Substitutions in a nanobody against a Tepidiphilus sigma 54 modulation protein

The target is the sigma 54 modulation protein / S30EA ribosomal protein from Tepidiphilus.

Target sequence: MKLELVCEGQTCHEIDKEELANRFSGAIRRFRDRVTWARVKLVDVRDETGAWAKRCVVQMRLRQRPQVVFAVTERVAQLAVERAVKRVQRVLERRFARPQTMPLPA

Starting nanobody, numbered sequentially along the chain: EVQLVESGGGLVQPGGSLTLSCAASGFTFGDSVMAWYRQAPGKKRELVAYILPSGFIYYMDSVKGRFTISRDNAKNSVYLQMNSLRAEDTAVYYCAKLGSRGTDNPAASRDYWGQGTLVTVSS

The predicted pose of the binder on its target:
């Protein structure tokens, strides 16, 4: 399993890339033989009110399953990451630890 | 209703120290992301530091090592200890409760701001 972490702009100064990679790798670890590749991207975005926010985009390629793509947007990067890590855990558990298929988030 | 009241601003010499306080009410303080922002005249408001309910703390690069954010959940208060102050730290400082986008609670999704406290660093 290969994990790629990308950050852009001011968000890069807000995070510890190694710590983030460890958190996402930990979340995938139980399913590492079923996740072939993962990418986590952090960017600055404007929300609908014009305020700055942080968006954590996660993409995972899965063995013999459709890929998973989702994003978490929060006011600060650390919260976006913490919630994205939890969502990775829940998505992988639904796809592989339980028989039900979970649709991609909108 | 959410209220945030800053205090502790003032005039201080370069190299001096100030402690800013923010008294919070009207929400579950211990579950909230609390932050300090500042805005100098003619400049955009910028994030100085934040503290998550988990205890994670962030500082902007220019204040790291000089400023310390902390919270006291028993007093519903957040603090900013500012040491080794410089002229470029002159600004109105705002306490903020930052909203969370991943919640079903509409009140928790909004940002709330205090009215600000002025810090002037001058000889």
């Amino acid at each position: 399993m290969k994990l790629e972490l990308v950050c852009e702009g001011q968000t890069c100064h807000e995070i510890d890339k190694e710590e983030l990679a460890n958190r996402f790798s930990g979340a995938i670890r139980r399913f590492r033989d079923r996740v072939t590749w993962a990418r986590v991207k952090l960017v600055d975005v404007r929300d609908e009110t014009g305020a700055w926010a942080k968006r954590c985009v996660v993409q995972m390629r899965l063995r013999q399953r459709p890929q998973v793509v989702f994003a978490v947007t929060e006011r600060v990067a650390q919260l976006a990451v913490e919630r994205a890590v939890k969502r990775v855990q829940r998505v992988l558990e639904r796809r592989f630890a339980r028989p039900q298929t979970m649709p991609l988030p909108a | 209703e959410v209220q945030l009241v800053e205090s502790g601003g003032g005039l201080v010499q370069p190299g001096g120290s100030l402690t800013l306080s923010c008294a919070a009410s009207g929400f579950t303080f211990g579950d909230s992301v609390m932050a300090w922002y500042r805005q100098a005249p003619g400049k955009k408001r910028e994030l100085v530091a934040y503290i998550l309910p988990s205890g994670f703390i962030y500082y902007m690069d220019s204040v790291k090592g000089r400023f310390t954010i902390s919270r006291d959940n028993a007093k519903n208060s957040v603090y900013l200890q500012m040491n080794s102050l410089r002229a470029e730290d002159t600004a109105v400082y705002y306490c903020a409760k930052l909203g969370s986008r991943g919640t079903d609670n509409p009140a928790a999704s909004r940002d709330y701001w205090g009215q600000g406290t002025l810090v002037t660093v001058s000889s």

All structures here are computed rather than measured, so every effect on binding is a prediction.

1. Q: Is complex formation favoured or disfavoured by the binder substitutions Tyr50His and Asp111Tyr? A: Strongly disfavoured, by prediction, so the starting design remains the running best. Tyr50, in CDR2, lies against target Glu14, Val76 and Gln78, hydrogen bonding to Glu14 and the Gln78 backbone. Asp111, in CDR3, forms a salt bridge with target Arg75. Histidine has a shorter reach than Tyr50 and tyrosine lacks the charge of Asp111, but the design yields no reliable pose, and the two effects cannot be separated.

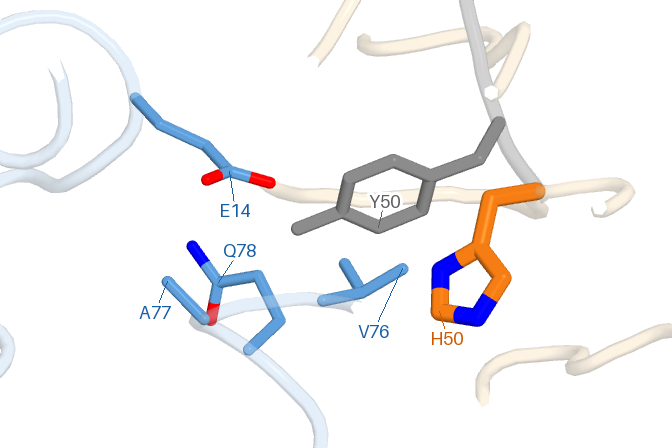
Tyr50His near target Glu14, Val76 and Gln78, with the old side chain gray, the new one orange and target residues blue. Each close-up shows one of several predicted models, with close polar atoms joined by dashes; some don't hold up in repeat predictions, and the text doesn't count them.

2. Q: Consider Gly99Ala with Arg101Leu, both in CDR3. Do they raise, lower or preserve binding? A: They raise predicted binding, and both are carried forward. Binder Arg101 pairs with target Asp47 but also sits close to the like charge of target Arg75. Leucine gives up that salt bridge while keeping the packing against target Thr73, Glu74 and Arg75 and the backbone hydrogen bond to Glu74. Position 99 only grazes the target before and after. Relief of charge repulsion may explain the gain, though alanine could also help by stiffening the loop.

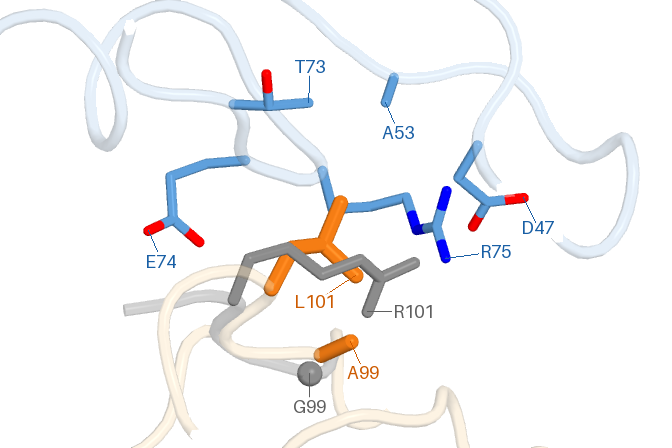
Arg101Leu and Gly99Ala with target Asp47, Thr73, Glu74 and Arg75.

3. Q: Would Phe56Tyr be likely to compromise the binder's hold on the target? A: Unlikely; the predicted hold stays about the same, and the running best keeps Phe56. Either ring at this CDR2 position rests against target Gln78. The added hydroxyl gains no hydrogen bond to the target, which may be why it makes so little difference.

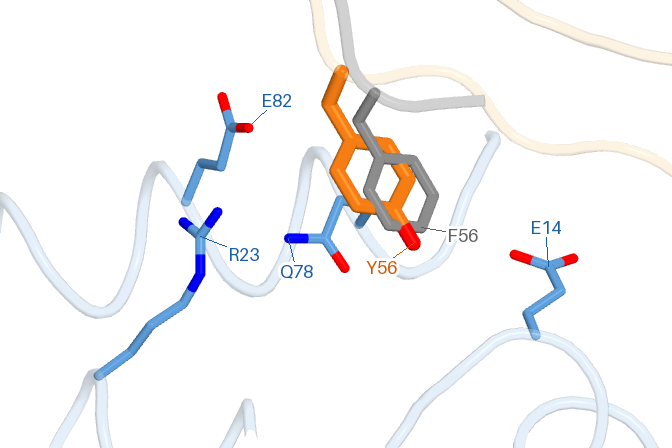
Phe56Tyr with target Glu14, Arg23, Gln78 and Glu82.

4. Q: What do Tyr50Trp and Asp111Met do to the interaction with the target? A: They are predicted to loosen it greatly, and neither is kept. No dependable pose emerges, so we can reason only from the old contacts. Tryptophan is bulkier than tyrosine and has no hydroxyl to offer target Glu14 or the Gln78 backbone, while methionine cannot form a salt bridge with target Arg75. As in design 1, the loss could come from either position.

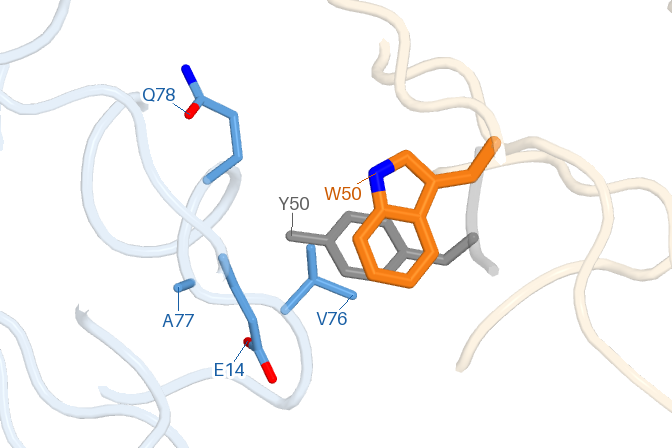
Tyr50Trp with target Glu14, Val76, Ala77 and Gln78.

5. Q: Is complex formation favoured or disfavoured by Tyr58Trp? A: Neither; predicted formation is essentially unaffected, and Tyr58 stays. This CDR2 tyrosine leans on target Glu14, and tryptophan does the same. The site appears to have room for a larger aromatic ring, but the extra surface finds no new partner.

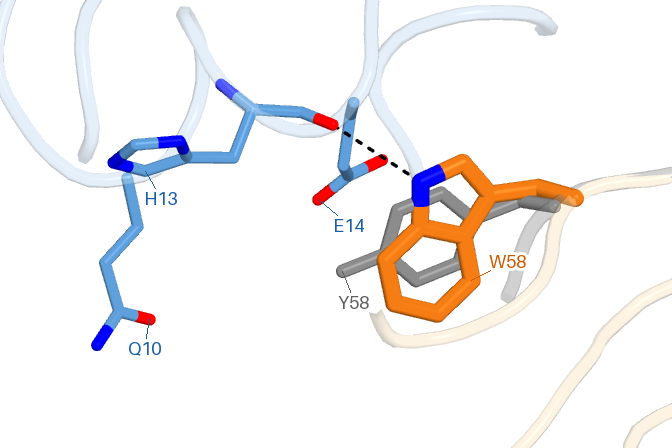
Tyr58Trp with target Gln10, His13 and Glu14.

6. Q: Consider Tyr58Lys with Leu98Asp. Do they raise, lower or preserve binding? A: They lower predicted binding sharply, and the running best is unchanged. Binder Tyr58 lies against target Glu14, and Leu98, in CDR3, against target Arg75. Each substitution offers its neighbour an opposite charge, yet the binder can no longer be placed with confidence. Charged side chains also have nonpolar stems, and covering those may be worth more here than pairing charges, although we cannot tell which substitution does the damage.

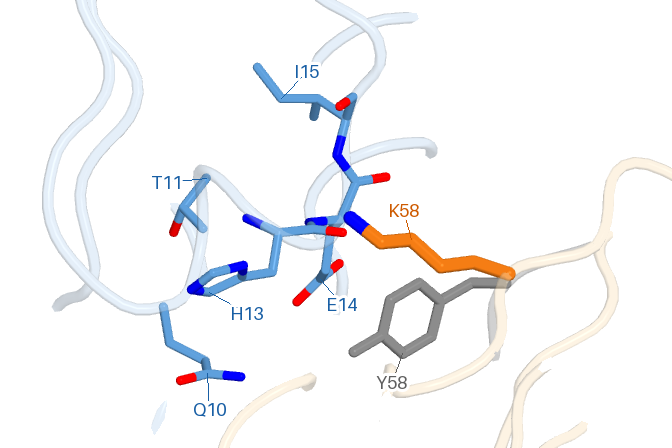
Tyr58Lys, laid onto the earlier design's pose, with target Gln10, His13 and Glu14.

7. Q: Would Leu98Phe be likely to compromise the binder's hold? A: Yes, severely in the prediction, so Leu98 stays. Phenylalanine still meets target Arg75 and reaches Val76 as well. Elsewhere, however, binder Tyr50 loses its hydrogen bond to the target Gln78 backbone, and binder Asp111 no longer packs against Arg75. The rigid ring seems to gain its new contact by disturbing the fit of its neighbours.

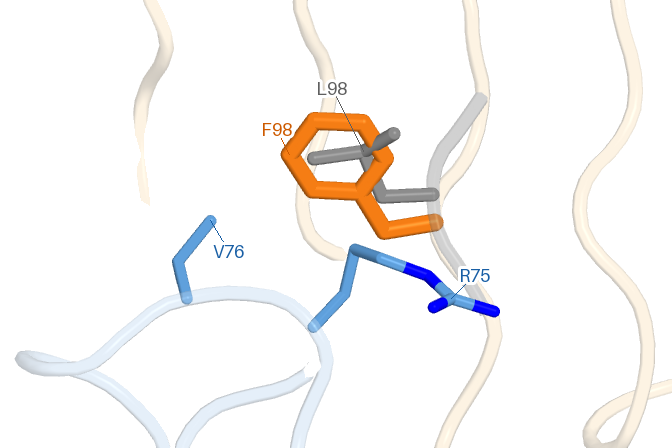
Leu98Phe with target Arg75 and Val76.

8. Q: What do Phe56Met and Asp111Ser do to the interaction? A: Nothing notable; the modelled interaction holds, and neither is adopted. Methionine takes over the ring's contact with target Gln78, while serine gives up the salt bridge and packing with target Arg75. Unless methionine is compensating, that bridge contributes little. This points toward position 50 as the trouble in designs 1 and 4, though their bulkier residues at 111 may have carried a cost of their own.

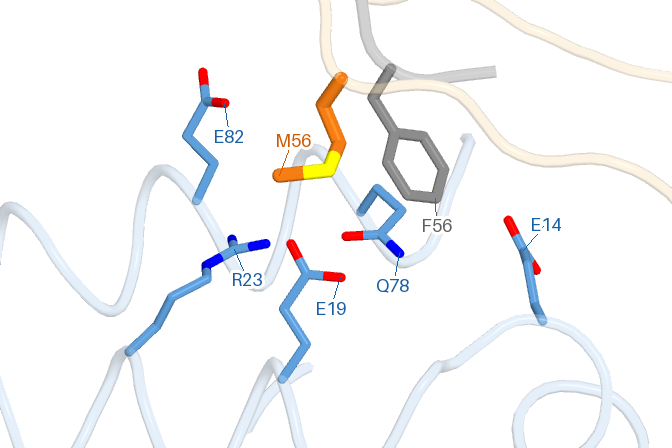
Phe56Met with target Glu14, Gln78 and Glu82.

9. Q: Is complex formation favoured or disfavoured by Ser109Arg? A: Favoured, by prediction, and Arg109 joins the running best. Serine at this CDR3 position has no lasting contact with the target, whereas arginine forms a salt bridge with Glu48 in a target loop. Its length and positive charge probably let it extend the interface without sacrificing an existing contact.

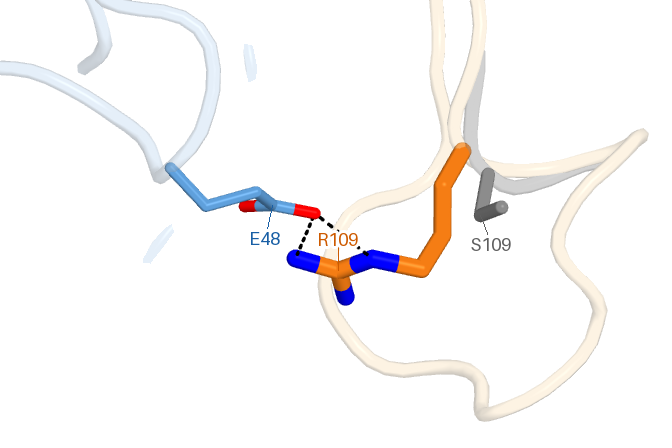
Ser109Arg with target Glu48.

10. Q: Consider Leu52His. Does it raise, lower or preserve binding? A: It lowers predicted binding by a wide margin, and Leu52 stays. This CDR2 leucine nestles against Gln78, Leu79 and Glu82 on a target helix. Histidine trades that packing for a hydrogen bond to Glu82, while binder Ser54 loses its own bond to Glu82 and binder Ser100 loses its bond to target Arg83. The nonpolar side chain apparently seats the binder on the helix in a way the polar ring cannot.

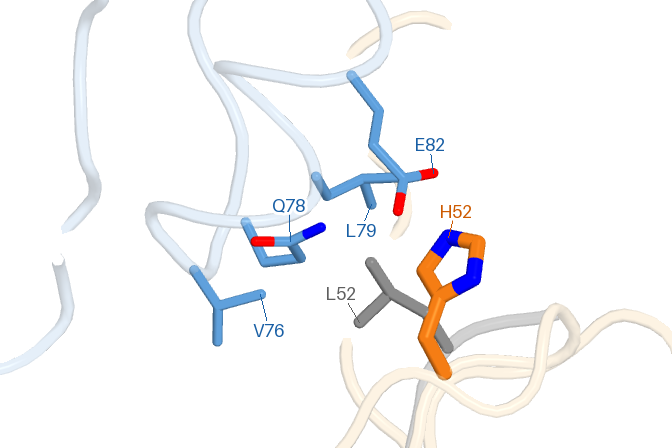
Leu52His with target Gln78, Leu79 and Glu82.

11. Q: Would Gly102Val be likely to compromise the binder's hold? A: Unlikely; the computed hold is much the same, and Gly102 is retained. The glycine, in CDR3, makes a backbone hydrogen bond to target Glu74. Valine loses that bond but brings its side chain against target Arg83, so the loss and the gain may roughly cancel.

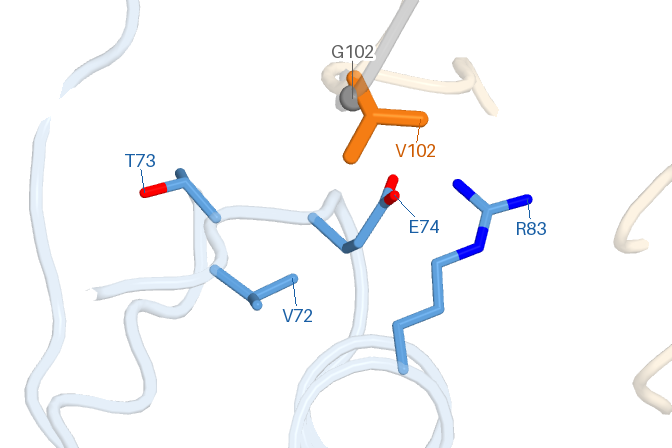
Gly102Val with target Thr73, Glu74 and Arg83.

12. Q: What do Tyr50Phe and Tyr58Ser do to the interaction? A: They loosen it in the prediction and are set aside. Binder Phe50 still touches target Val76, but the hydrogen bonds to Glu14 and the Gln78 backbone are gone, along with the packing against Gln78. Binder Ser58 fails to keep the tyrosine's contact with Glu14. Both substitutions remove contacts from the same patch, so either or both could be responsible.

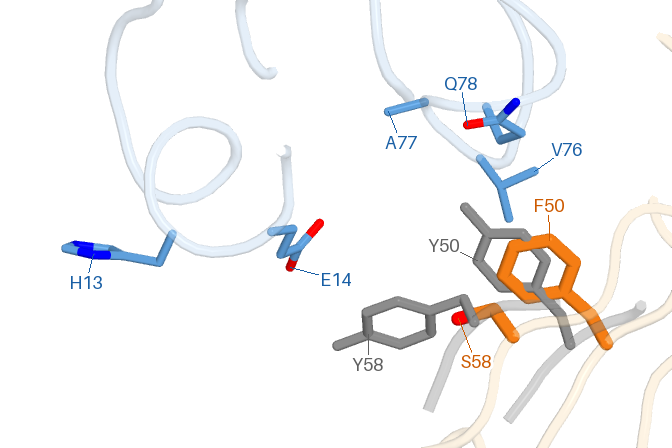
Tyr50Phe and Tyr58Ser with target Glu14, Val76 and Gln78.

13. Q: Is complex formation favoured or disfavoured by Arg109Glu? A: Disfavoured, according to the prediction, so Arg109 stays. Reversing the charge removes the salt bridge with target Glu48, and the glutamate finds no stable partner in its place. Arginine now outperforms both serine and glutamate here, which supports the idea that reaching Glu48 with a positive charge is what helps.

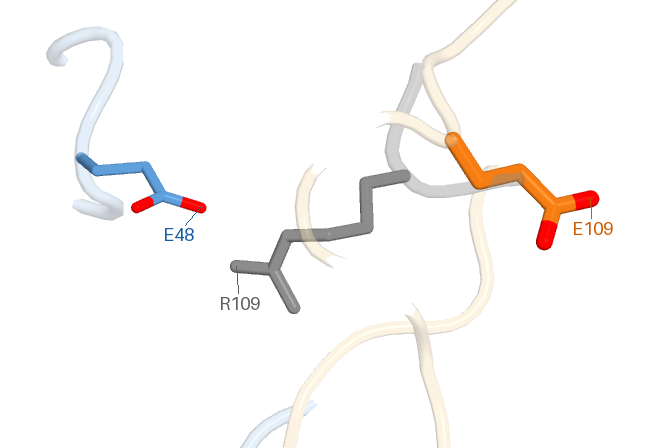
Arg109Glu with target Glu48.

14. Q: Consider Phe56Ala. Does it raise, lower or preserve binding? A: It raises predicted binding, and Ala56 enters the running best. Phenylalanine rests against target Gln78, while alanine makes no persistent contact, so the contacts do not explain the gain. Since phenylalanine, tyrosine and methionine (the last in a paired design) all fare alike, a large side chain here may cost more than its packing returns.

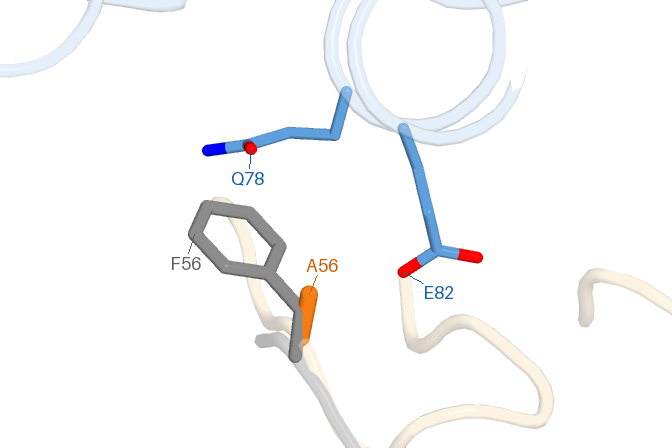
Phe56Ala with target Gln78 and Glu82.

15. Q: Would Tyr50Thr with Arg109His be likely to compromise the binder's hold? A: Yes; the expected hold is far weaker, and neither is kept. Threonine only brushes target Val76 and Gln78 and makes none of the tyrosine's hydrogen bonds. Histidine loses the bridge to target Glu48 and merely skims Arg75. Binder Leu52, Tyr58 and Ala99 gain packing against target Glu82, Gln78 and Arg75, respectively, but this seems too little to offset the losses at the substituted positions.

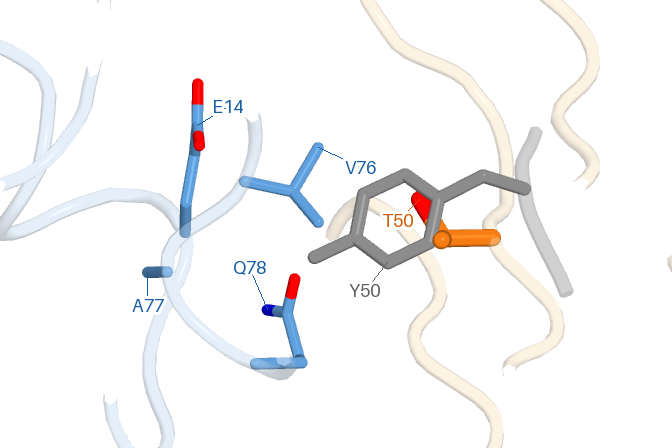
Tyr50Thr with target Glu14, Val76 and Gln78.

16. Q: What does Tyr50Phe alone do to the interaction? A: It loosens the modelled interaction, and Tyr50 stays. The ring still lies against target Val76 and Gln78, but it loses contact with Glu14 and the hydrogen bond to the Gln78 backbone. Binder Tyr58 also slips off Glu14. Because only the hydroxyl is removed, this design isolates its value: it probably both supplies the hydrogen bonds and holds Glu14 where Tyr58 can meet it.

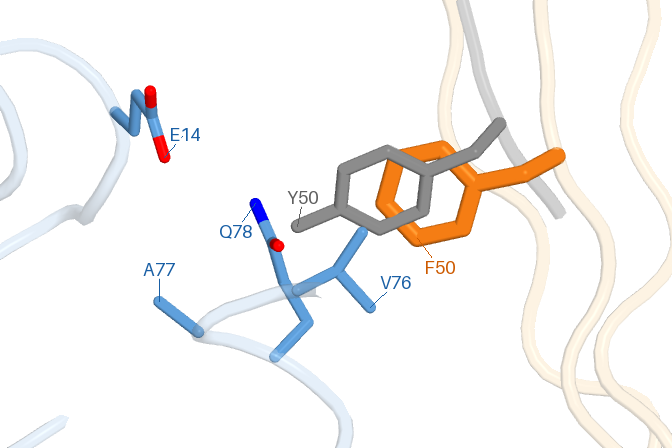
Tyr50Phe with target Glu14, Val76, Ala77 and Gln78.

17. Q: Is complex formation favoured or disfavoured by Ala99Phe? A: It is predicted to be heavily disfavoured, and Ala99 stays. Alanine scarcely reaches target Glu74 and Arg75, whereas phenylalanine presses against Arg75. That added contact does not account for the decline. One possibility is that CDR3 cannot house so large a ring without strain.

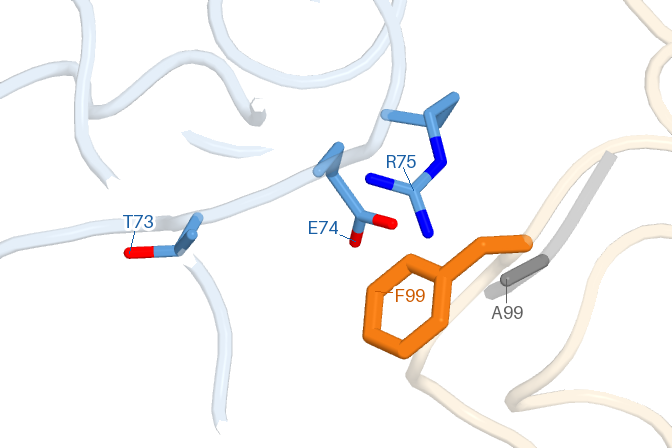
Ala99Phe with target Thr73, Glu74 and Arg75.

18. Q: Consider Ala99Glu. Does it raise, lower or preserve binding? A: It lowers computed binding greatly, and the running best stands. Glutamate makes only glancing contact with target Arg75 and forms no salt bridge there, while binder Arg109 loses its bridge to target Glu48. Together with design 17, this suggests that position 99 needs a small side chain, perhaps to preserve the shape of the loop.

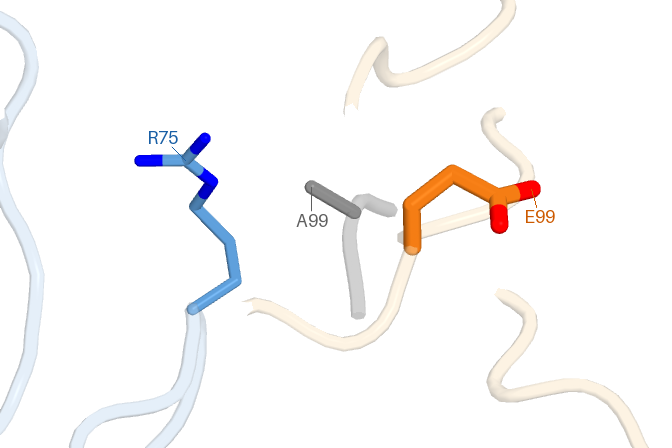
Ala99Glu with target Arg75.

The best design overall is design 14, which carries Phe56Ala, Gly99Ala, Arg101Leu and Ser109Arg. It is predicted to bind far better than the starting nanobody, and its interface is modelled with confidence.

Final sequence: EVQLVESGGGLVQPGGSLTLSCAASGFTFGDSVMAWYRQAPGKKRELVAYILPSGAIYYMDSVKGRFTISRDNAKNSVYLQMNSLRAEDTAVYYCAKLASLGTDNPAARRDYWGQGTLVTVSS

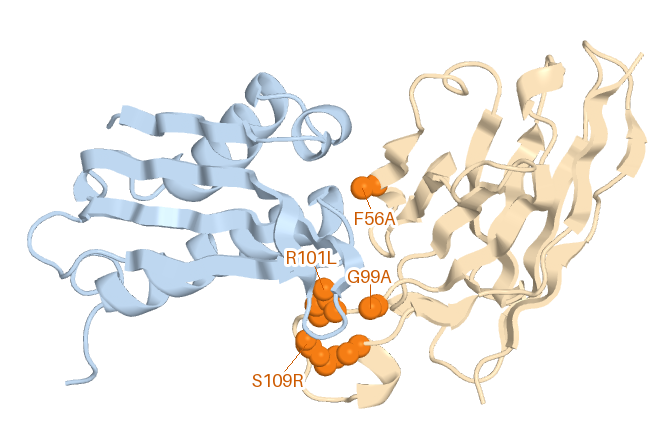
The whole final complex, with the target pale blue, the binder pale orange and the side chains that differ from the start as orange spheres.

What, then, does this target want from a binder? In CDR2, the predictions favour tyrosine at 50, with its hydroxyl bonded to target Glu14 and the Gln78 backbone. They also favour leucine at 52 against the target helix, an aromatic ring at 58 against Glu14 and a small alanine at 56. Binder Ser54 and Ser100 add hydrogen bonds to target Glu82 and Arg83, though neither is varied here.

In CDR3, the predictions favour leucine at 98 against target Arg75, the pairing of alanine at 99 with leucine at 101 beside target Thr73 to Arg75, and arginine at 109 to reach target Glu48. Binder positions 102 and 111 appear more forgiving, at least of valine and serine, respectively. The predictions argue against removing the hydroxyl at 50, placing histidine at 52, adding bulk at 98 or 99, or reversing the charge at 109. Both designs that put an acidic residue at 98 or 99 also fare badly, so a nearby opposite charge on the target is not enough reason to add one.